# Shaping a nanobody against a BlaI/MecI/CopY regulator

The target is a BlaI/MecI/CopY family transcriptional regulator from *Caldiarchaeum subterraneum*. The site spans a stretch of helix, a patch of strand and nearby loops, mixing hydrophobic and charged side chains.

The target sequence: MTTAKIKINIGNVTVEIEAPVDKIEEAVKNTIAAIRSTEPTAPTQPQTQTRKPITCKKAVEDLLADGWLQTGRTLAEVVSELERRGFLYDTTAVAHVLLDLVREGKLERVGEPRRYIYLAKKTPATQRLEENSTR

The starting binder, a 121-residue nanobody: EVQLVESGGGLVQPGGSLTLSCAASGSTSNIFGMAWYRQAPGKKRELVAGIVNDAPPNYMDSVKGRFTISRDNAKNSVYLQMNSLRAEDTAVYYCTARRLTRSGASAEDYWGQGTLVTVSS

Modelled complex:
Amino acid sequence: MTTAKIKINIGNVTVEIEAPVDKIEEAVKNTIAAIRSTEPTAPTQPQTQTRKPITCKKAVEDLLADGWLQTGRTLAEVVSELERRGFLYDTTAVAHVLLDLVREGKLERVGEPRRYIYLAKKTPATQRLEENSTR
Amino acid sequence: EVQLVESGGGLVQPGGSLTLSCAASGSTSNIFGMAWYRQAPGKKRELVAGIVNDAPPNYMDSVKGRFTISRDNAKNSVYLQMNSLRAEDTAVYYCTARRLTRSGASAEDYWGQGTLVTVSS
């Protein structure tokens, strides 16, 4: 009677298998399959549950409303902060939104290409009057 | 590496004034913004005032008209003039600096040790 012992490392999981040599291949295949079927505990997204979808523009406008953009942020920082809040948008989409907000006078863009900093512009008079009254 | 040293905190009566100073030293060449944050006991840290490049300064609503931030680029320093102080202004005030990485793709935050402002009658 002959047995073989195999140690398998997959990601953070280490599994040791001992089986007869004529069955070791099957045991390994079953183990790998089991690990794979659980490893991407594919999830119901672990982030925010069933949030209402919001547009990239709305998400960036929320950062602006929160005052997070008052100290100047890079594009990468904006993308990372949105991700921290549970929103994953393409970097190009975020960049277009930031430029749209600059054109609308809500943001100012300073610096050089690839080194742009986006910061909140002072409150536009028309927006401030309407926003204050509807809260 | 950037070091920030605050000064000017202290005890003051309501209605009084203080000027906070913060000097930056070290690798200051890519600092694009400086700001003051404060944290009162039991409260979250909040932005008080900030300056980014040559843009107009930013202030939190509760300090507008009472506080003035200014920057001396030659000395790599930022100042916060605090007038008409109230008990609610009592906090540890932190100077911060934001520095672009060499690539310009990201930024780094630097923080001072903080200076205590106490407004007490």

Every structure and binding verdict here comes from computation, with nothing measured. Residues are numbered sequentially along each chain, without an antibody scheme. Each variant makes swaps in the best nanobody so far, called the template.

## 1. F32M, V52H and N58T

The binder's F32, in CDR1, rests against target G72 and I117. In CDR2, V52 meets target T71 and L119, while N58 hydrogen-bonds to the backbone of target Q70. Do these swaps tend to improve or spoil binding?

They spoil predicted binding badly, leaving no reliable pose. Disturbed hydrophobic packing is a plausible cause, but no single swap can be blamed.

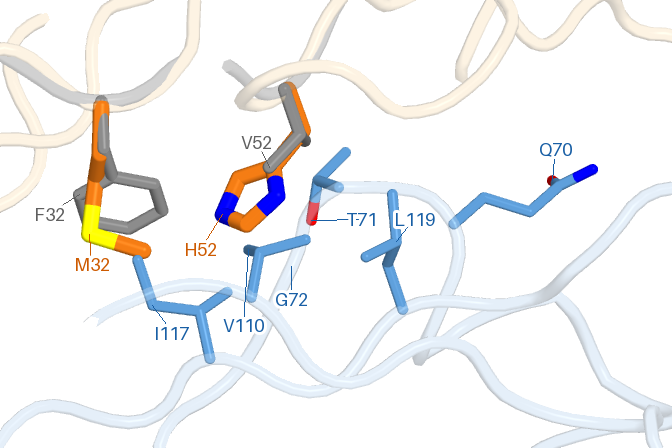
V52H and F32M near target T71, G72, I117 and L119, with old side chains gray, new ones orange and target residues blue. Here and below, any dashes link polar atoms that lie close in one sampled model; the text follows the consensus of the predictions, so the two can differ.

## 2. N30G and Y59K

N30 in CDR1 hydrogen-bonds to target R115, while Y59 in CDR2 has no consistent partner. Is this variant worse at binding than the template?

No, they are predicted to be comparable, and the template stays. Neither new residue holds a contact, so the asparagine's hydrogen bond seems dispensable.

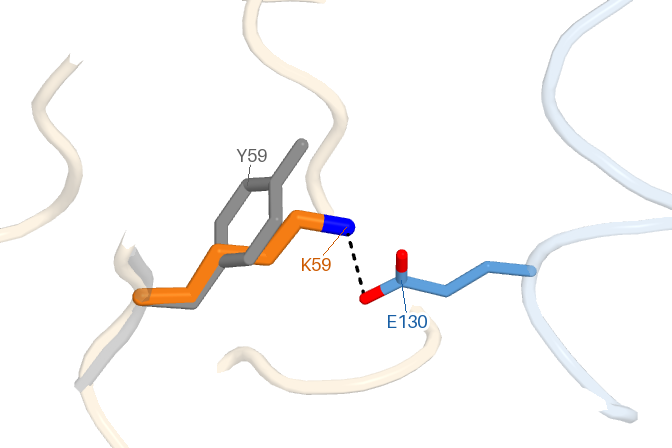
Y59K, shown with target E130.

## 3. N58L, R98S and S103Y

Binder N58 bonds to target Q70. In CDR3, R98 bonds to the backbone of target G72, lies against the like-charged R73 and forms a salt bridge with E77. Binder S103 grazes target R114 and R115. What's the verdict on swapping all three?

Unfavorable, with far weaker predicted binding. No dependable pose emerges, perhaps because leucine and serine cannot reproduce the polar contacts of N58 and R98.

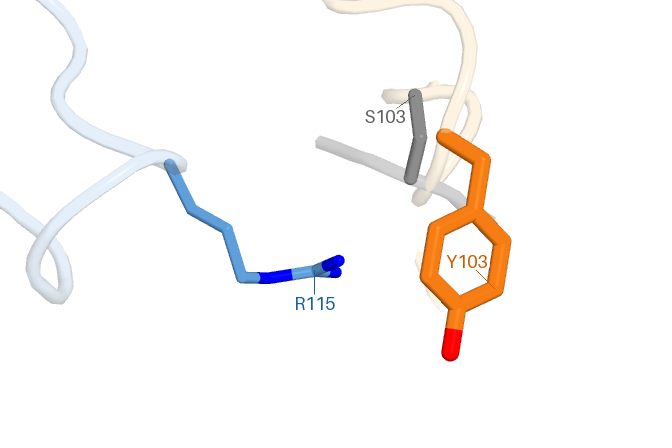
S103Y, shown with target R115.

## 4. R98N, R102E and S103W

These swaps all fall in CDR3. R98 engages target G72, R73 and E77, R102 bonds through its backbone to target R115, and S103 sits at the rim. Does the trio improve or worsen binding?

It greatly worsens modelled binding, and the pose becomes uncertain. Losing R98 is again a suspect, though both variants that remove it also put a large ring at position 103.

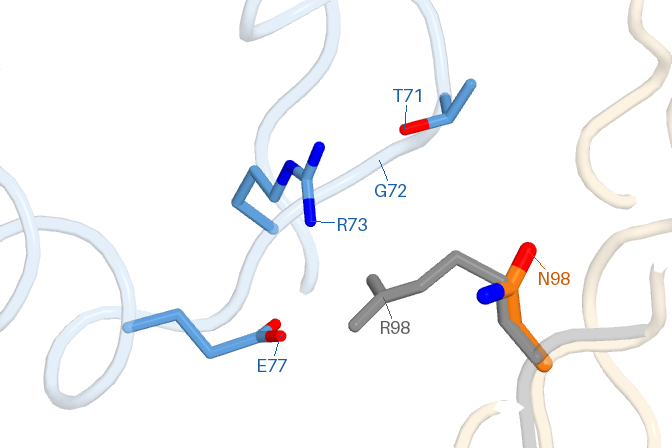
R98N, shown with target T71, G72, R73 and E77.

## 5. N58D

Binder N58 leans on target Q70 and bonds to its backbone. Is aspartate here enhancing, neutral or detrimental for affinity?

Neutral, by prediction, so the template stays. D58 hydrogen-bonds to target Q70 and lies against both Q70 and K122. Its similar shape probably lets it do asparagine's job.

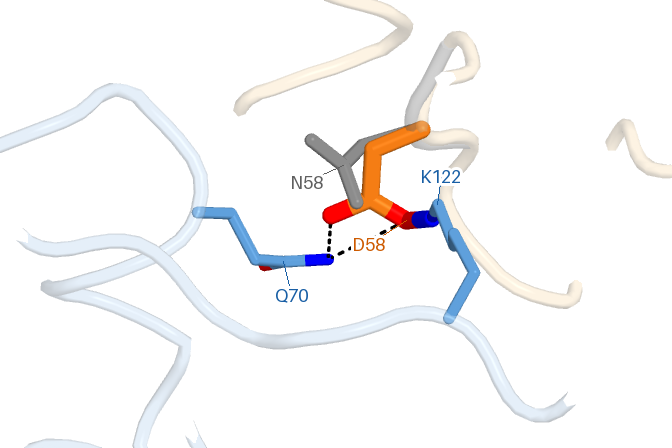
N58D, shown with target Q70 and K122.

## 6. A107H

A107 in CDR3 only brushes target E77. Does histidine here tend to help or hurt binding?

It hurts predicted binding severely, and the nanobody can no longer be placed with confidence. Despite alanine's faint contact, there may be too little room for a ring.

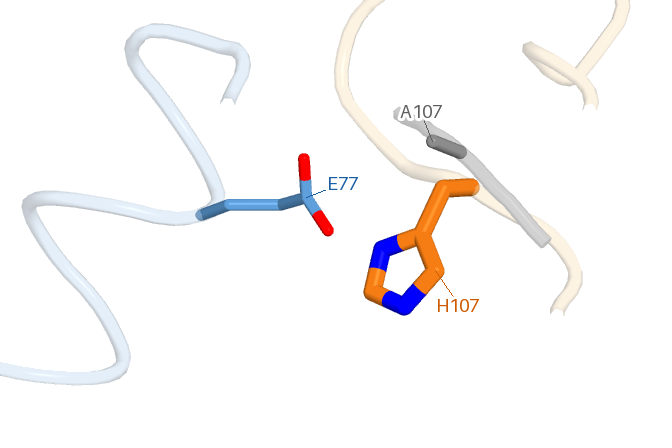
A107H, shown with target E77.

## 7. P56R

P56 in CDR2 makes glancing contact with target E108. Does the arginine variant bind worse than the template?

No, the predictions are comparable, and the swap is not kept. R56 settles against target K122, with no salt bridge to E108, which may be why the added charge brings nothing.

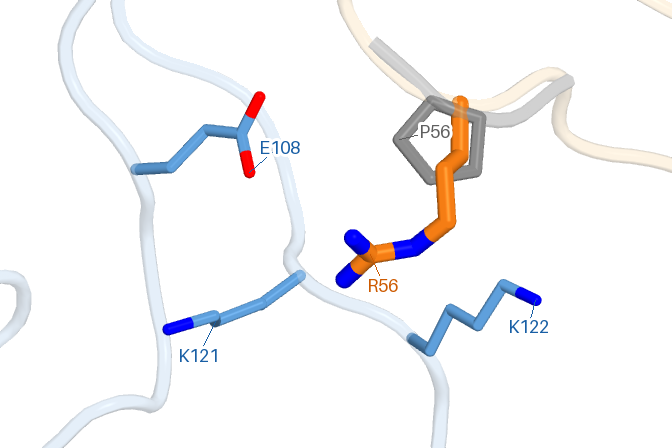
P56R, shown with target E108, K121 and K122.

## 8. A55G, T101G and S106V

All three positions make faint contacts: A55 in CDR2 with target E108 and L119, and CDR3's T101 and S106 with target R115 and T74, respectively. What's the verdict?

Strongly unfavorable for computed binding, with no trustworthy pose. Such light contacts don't explain the drop, although two new glycines could loosen the loops.

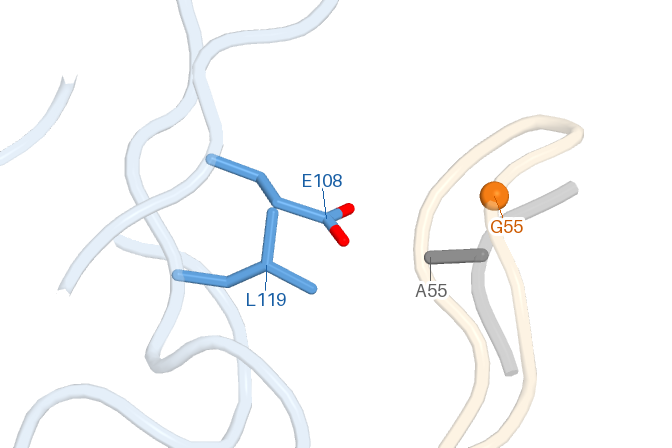
A55G, shown with target E108 and L119.

## 9. T101L and A105G

In CDR3, T101 skims target R115, and A105 bonds through its backbone to target T74. Does this pair improve or worsen binding?

Neither: it looks neutral in the model, and the template stands. L101 still skims target R115, and G105 keeps the bond to target T74, which needs no side chain. Binder R102 loses its backbone bond to target R115 at no apparent net cost.

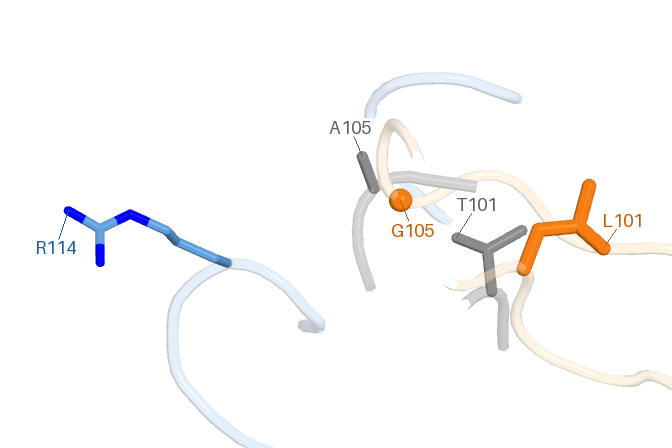
A105G and T101L, shown with target R114.

## 10. F32Y, N58Y and S106R

Binder F32 sits against target G72 and I117, N58 bonds to target Q70, and S106 grazes target T74. Are larger side chains here enhancing, neutral or detrimental?

Detrimental to predicted affinity, and the pose is unresolved. A hydroxyl may suit F32's hydrophobic contact poorly, or a ring may crowd position 58, but the effects can't be separated.

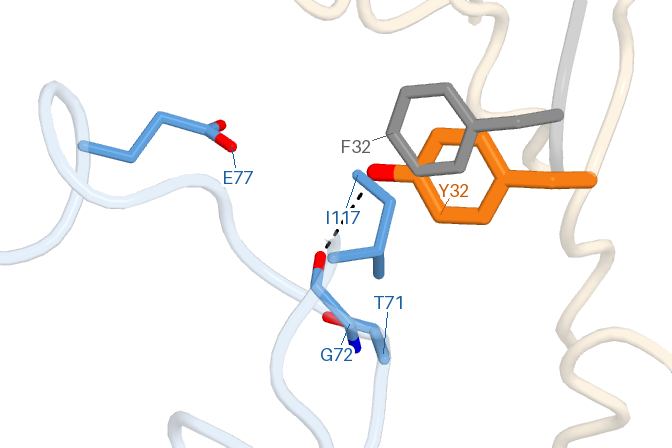
F32Y, shown with target T71, G72, E77 and I117.

## 11. N30D and A55L

Binder N30 hydrogen-bonds to target R115, while A55 scarcely reaches target E108 and L119. Do these swaps tend to improve or spoil binding?

They improve predicted binding, and this variant becomes the template. D30 forms a salt bridge with target R115, and L55 nestles against target E108, V110 and L119. Charge pairing and fuller coverage of the strand surface could both contribute, though neither is tested alone.

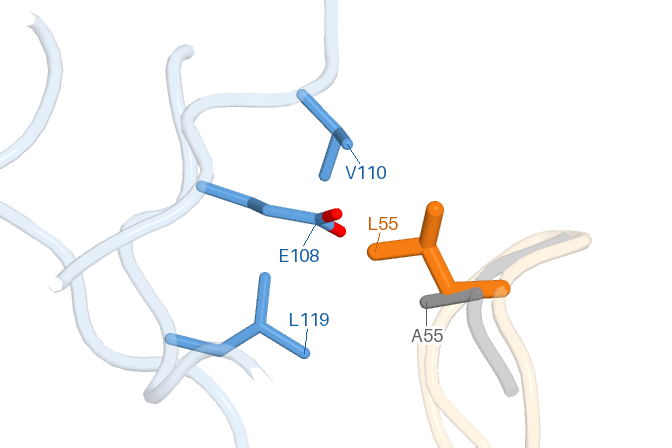
A55L, shown with target E108, V110 and L119.

## 12. P57Q

P57 in CDR2 lightly touches target K122. Is the glutamine variant worse at binding than the new template?

Yes, it is predicted to be worse. Q57 touches target K122 just as lightly, so contacts offer no explanation. Proline's rigidity may help hold the loop in shape.

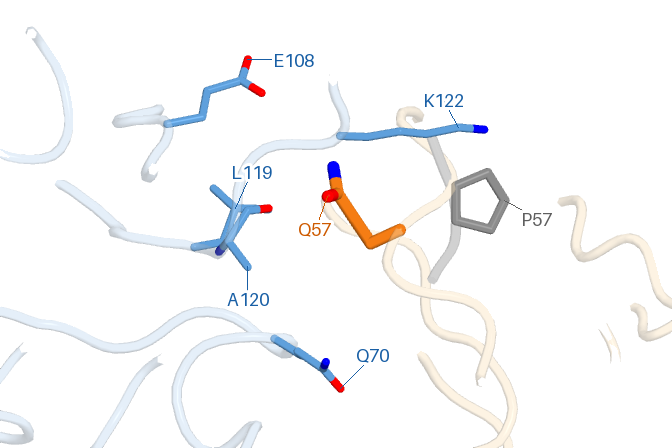
P57Q, shown with target Q70, E108, L119 and K122.

## 13. V52N

In the starting complex, binder V52 is tucked against target T71 and L119. What's the verdict on asparagine here?

Unfavorable, with far weaker computed binding and no convincing pose. A polar amide is probably costly to bury beside leucine, which would also fit the earlier variant containing V52H.

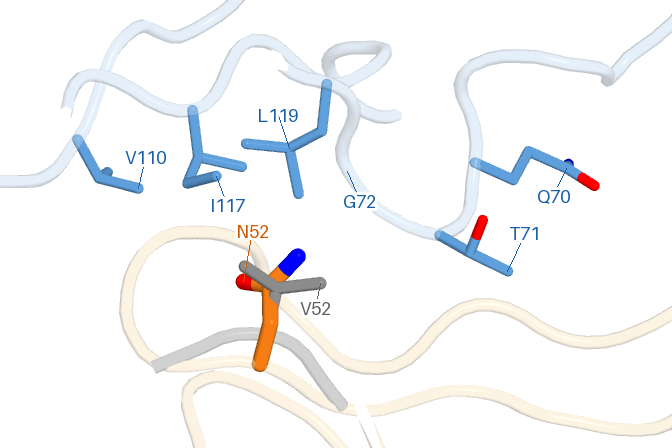
V52N, shown with target T71, V110, I117 and L119.

## 14. N58D, S106Y and A107S

Binder N58 bonds to the backbone of target Q70, while S106 and A107 only brush target T74 and E77. Does this combination improve or worsen binding?

It improves modelled binding, and all three swaps enter the template. Y106 lies against target A76 and E77 on the helix, and S107 bonds to target E77 through both backbone and side chain. D58 bonds to target Q70, and binder R98 gains a hydrogen bond to target T71. Since N58D alone is neutral on the earlier template, the CDR3 pair is the likelier source of the gain.

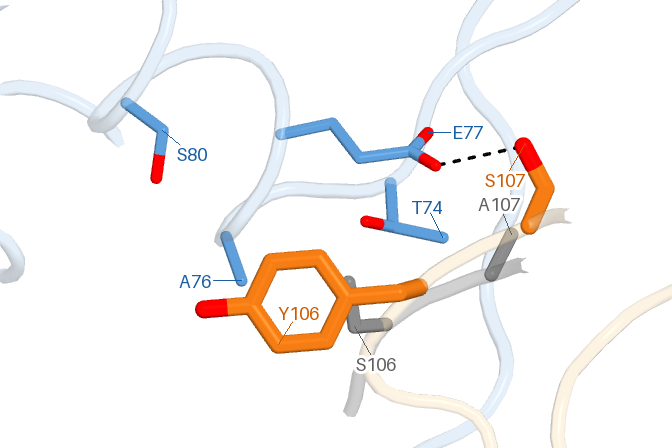
S106Y and A107S, shown with target T74, A76, E77 and S80.

## 15. G33L

G33 in CDR1 has no lasting contact with the target. Is leucine here enhancing, neutral or detrimental?

Strongly enhancing for predicted affinity, and the swap is kept. L33 presses against target T71, and its neighbor F32 recovers contact with target G72, although binder T101 loses a backbone bond to target R115. Leucine probably fills a gap left by glycine and may also steady the loop.

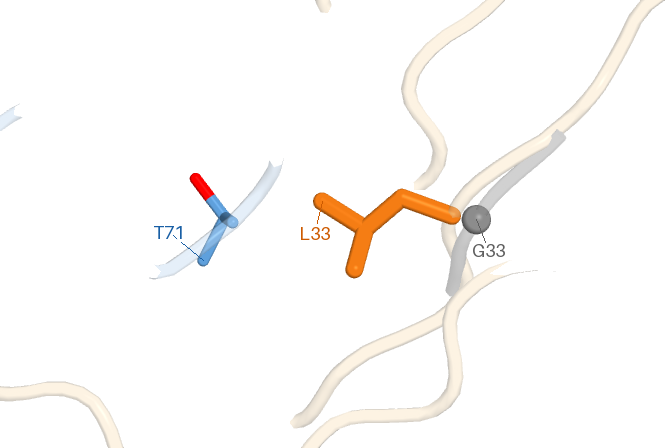
G33L, shown with target T71.

## What this target wants

The best design is variant 15, which carries N30D, G33L, A55L, N58D, S106Y and A107S. It is predicted to bind far better than the start, with a confidently modelled interface.

Its sequence: EVQLVESGGGLVQPGGSLTLSCAASGSTSDIFLMAWYRQAPGKKRELVAGIVNDLPPDYMDSVKGRFTISRDNAKNSVYLQMNSLRAEDTAVYYCTARRLTRSGAYSEDYWGQGTLVTVSS

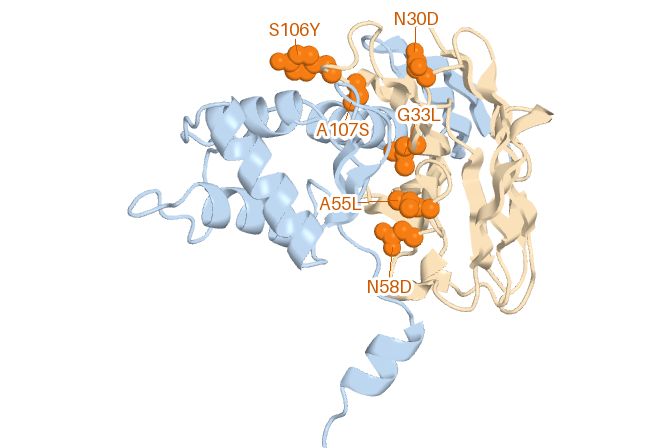
The whole final complex, with the target pale blue, the binder pale orange and the changed side chains as orange spheres.

The predictions favor hydrophobic coverage of the target's Q70–G72 loop and its strand residues V110, I117 and L119. The binder supplies this with F32, L33, framework L47, V52, L55 and L100. Leucine at 33 is the one gain traced to a single swap.

Around that patch, they favor matched polar partners: an acid at binder position 30 for target R115, asparagine or aspartate at 58 for target Q70, and arginine at 98 for target T71 and G72. Against the helix, they favor an aromatic ring at 106 together with a small hydrogen-bonding residue at 107. Backbone bonds from binder P57, R102 and A105 reach target K122, R115 and T74, respectively.

The clearest things to avoid, each predicted to weaken binding alone, are a polar residue at 52, a bulky one at 107 and trading away the proline at 57. Replacing F32 or R98 also looks risky, though that evidence comes only from combined swaps.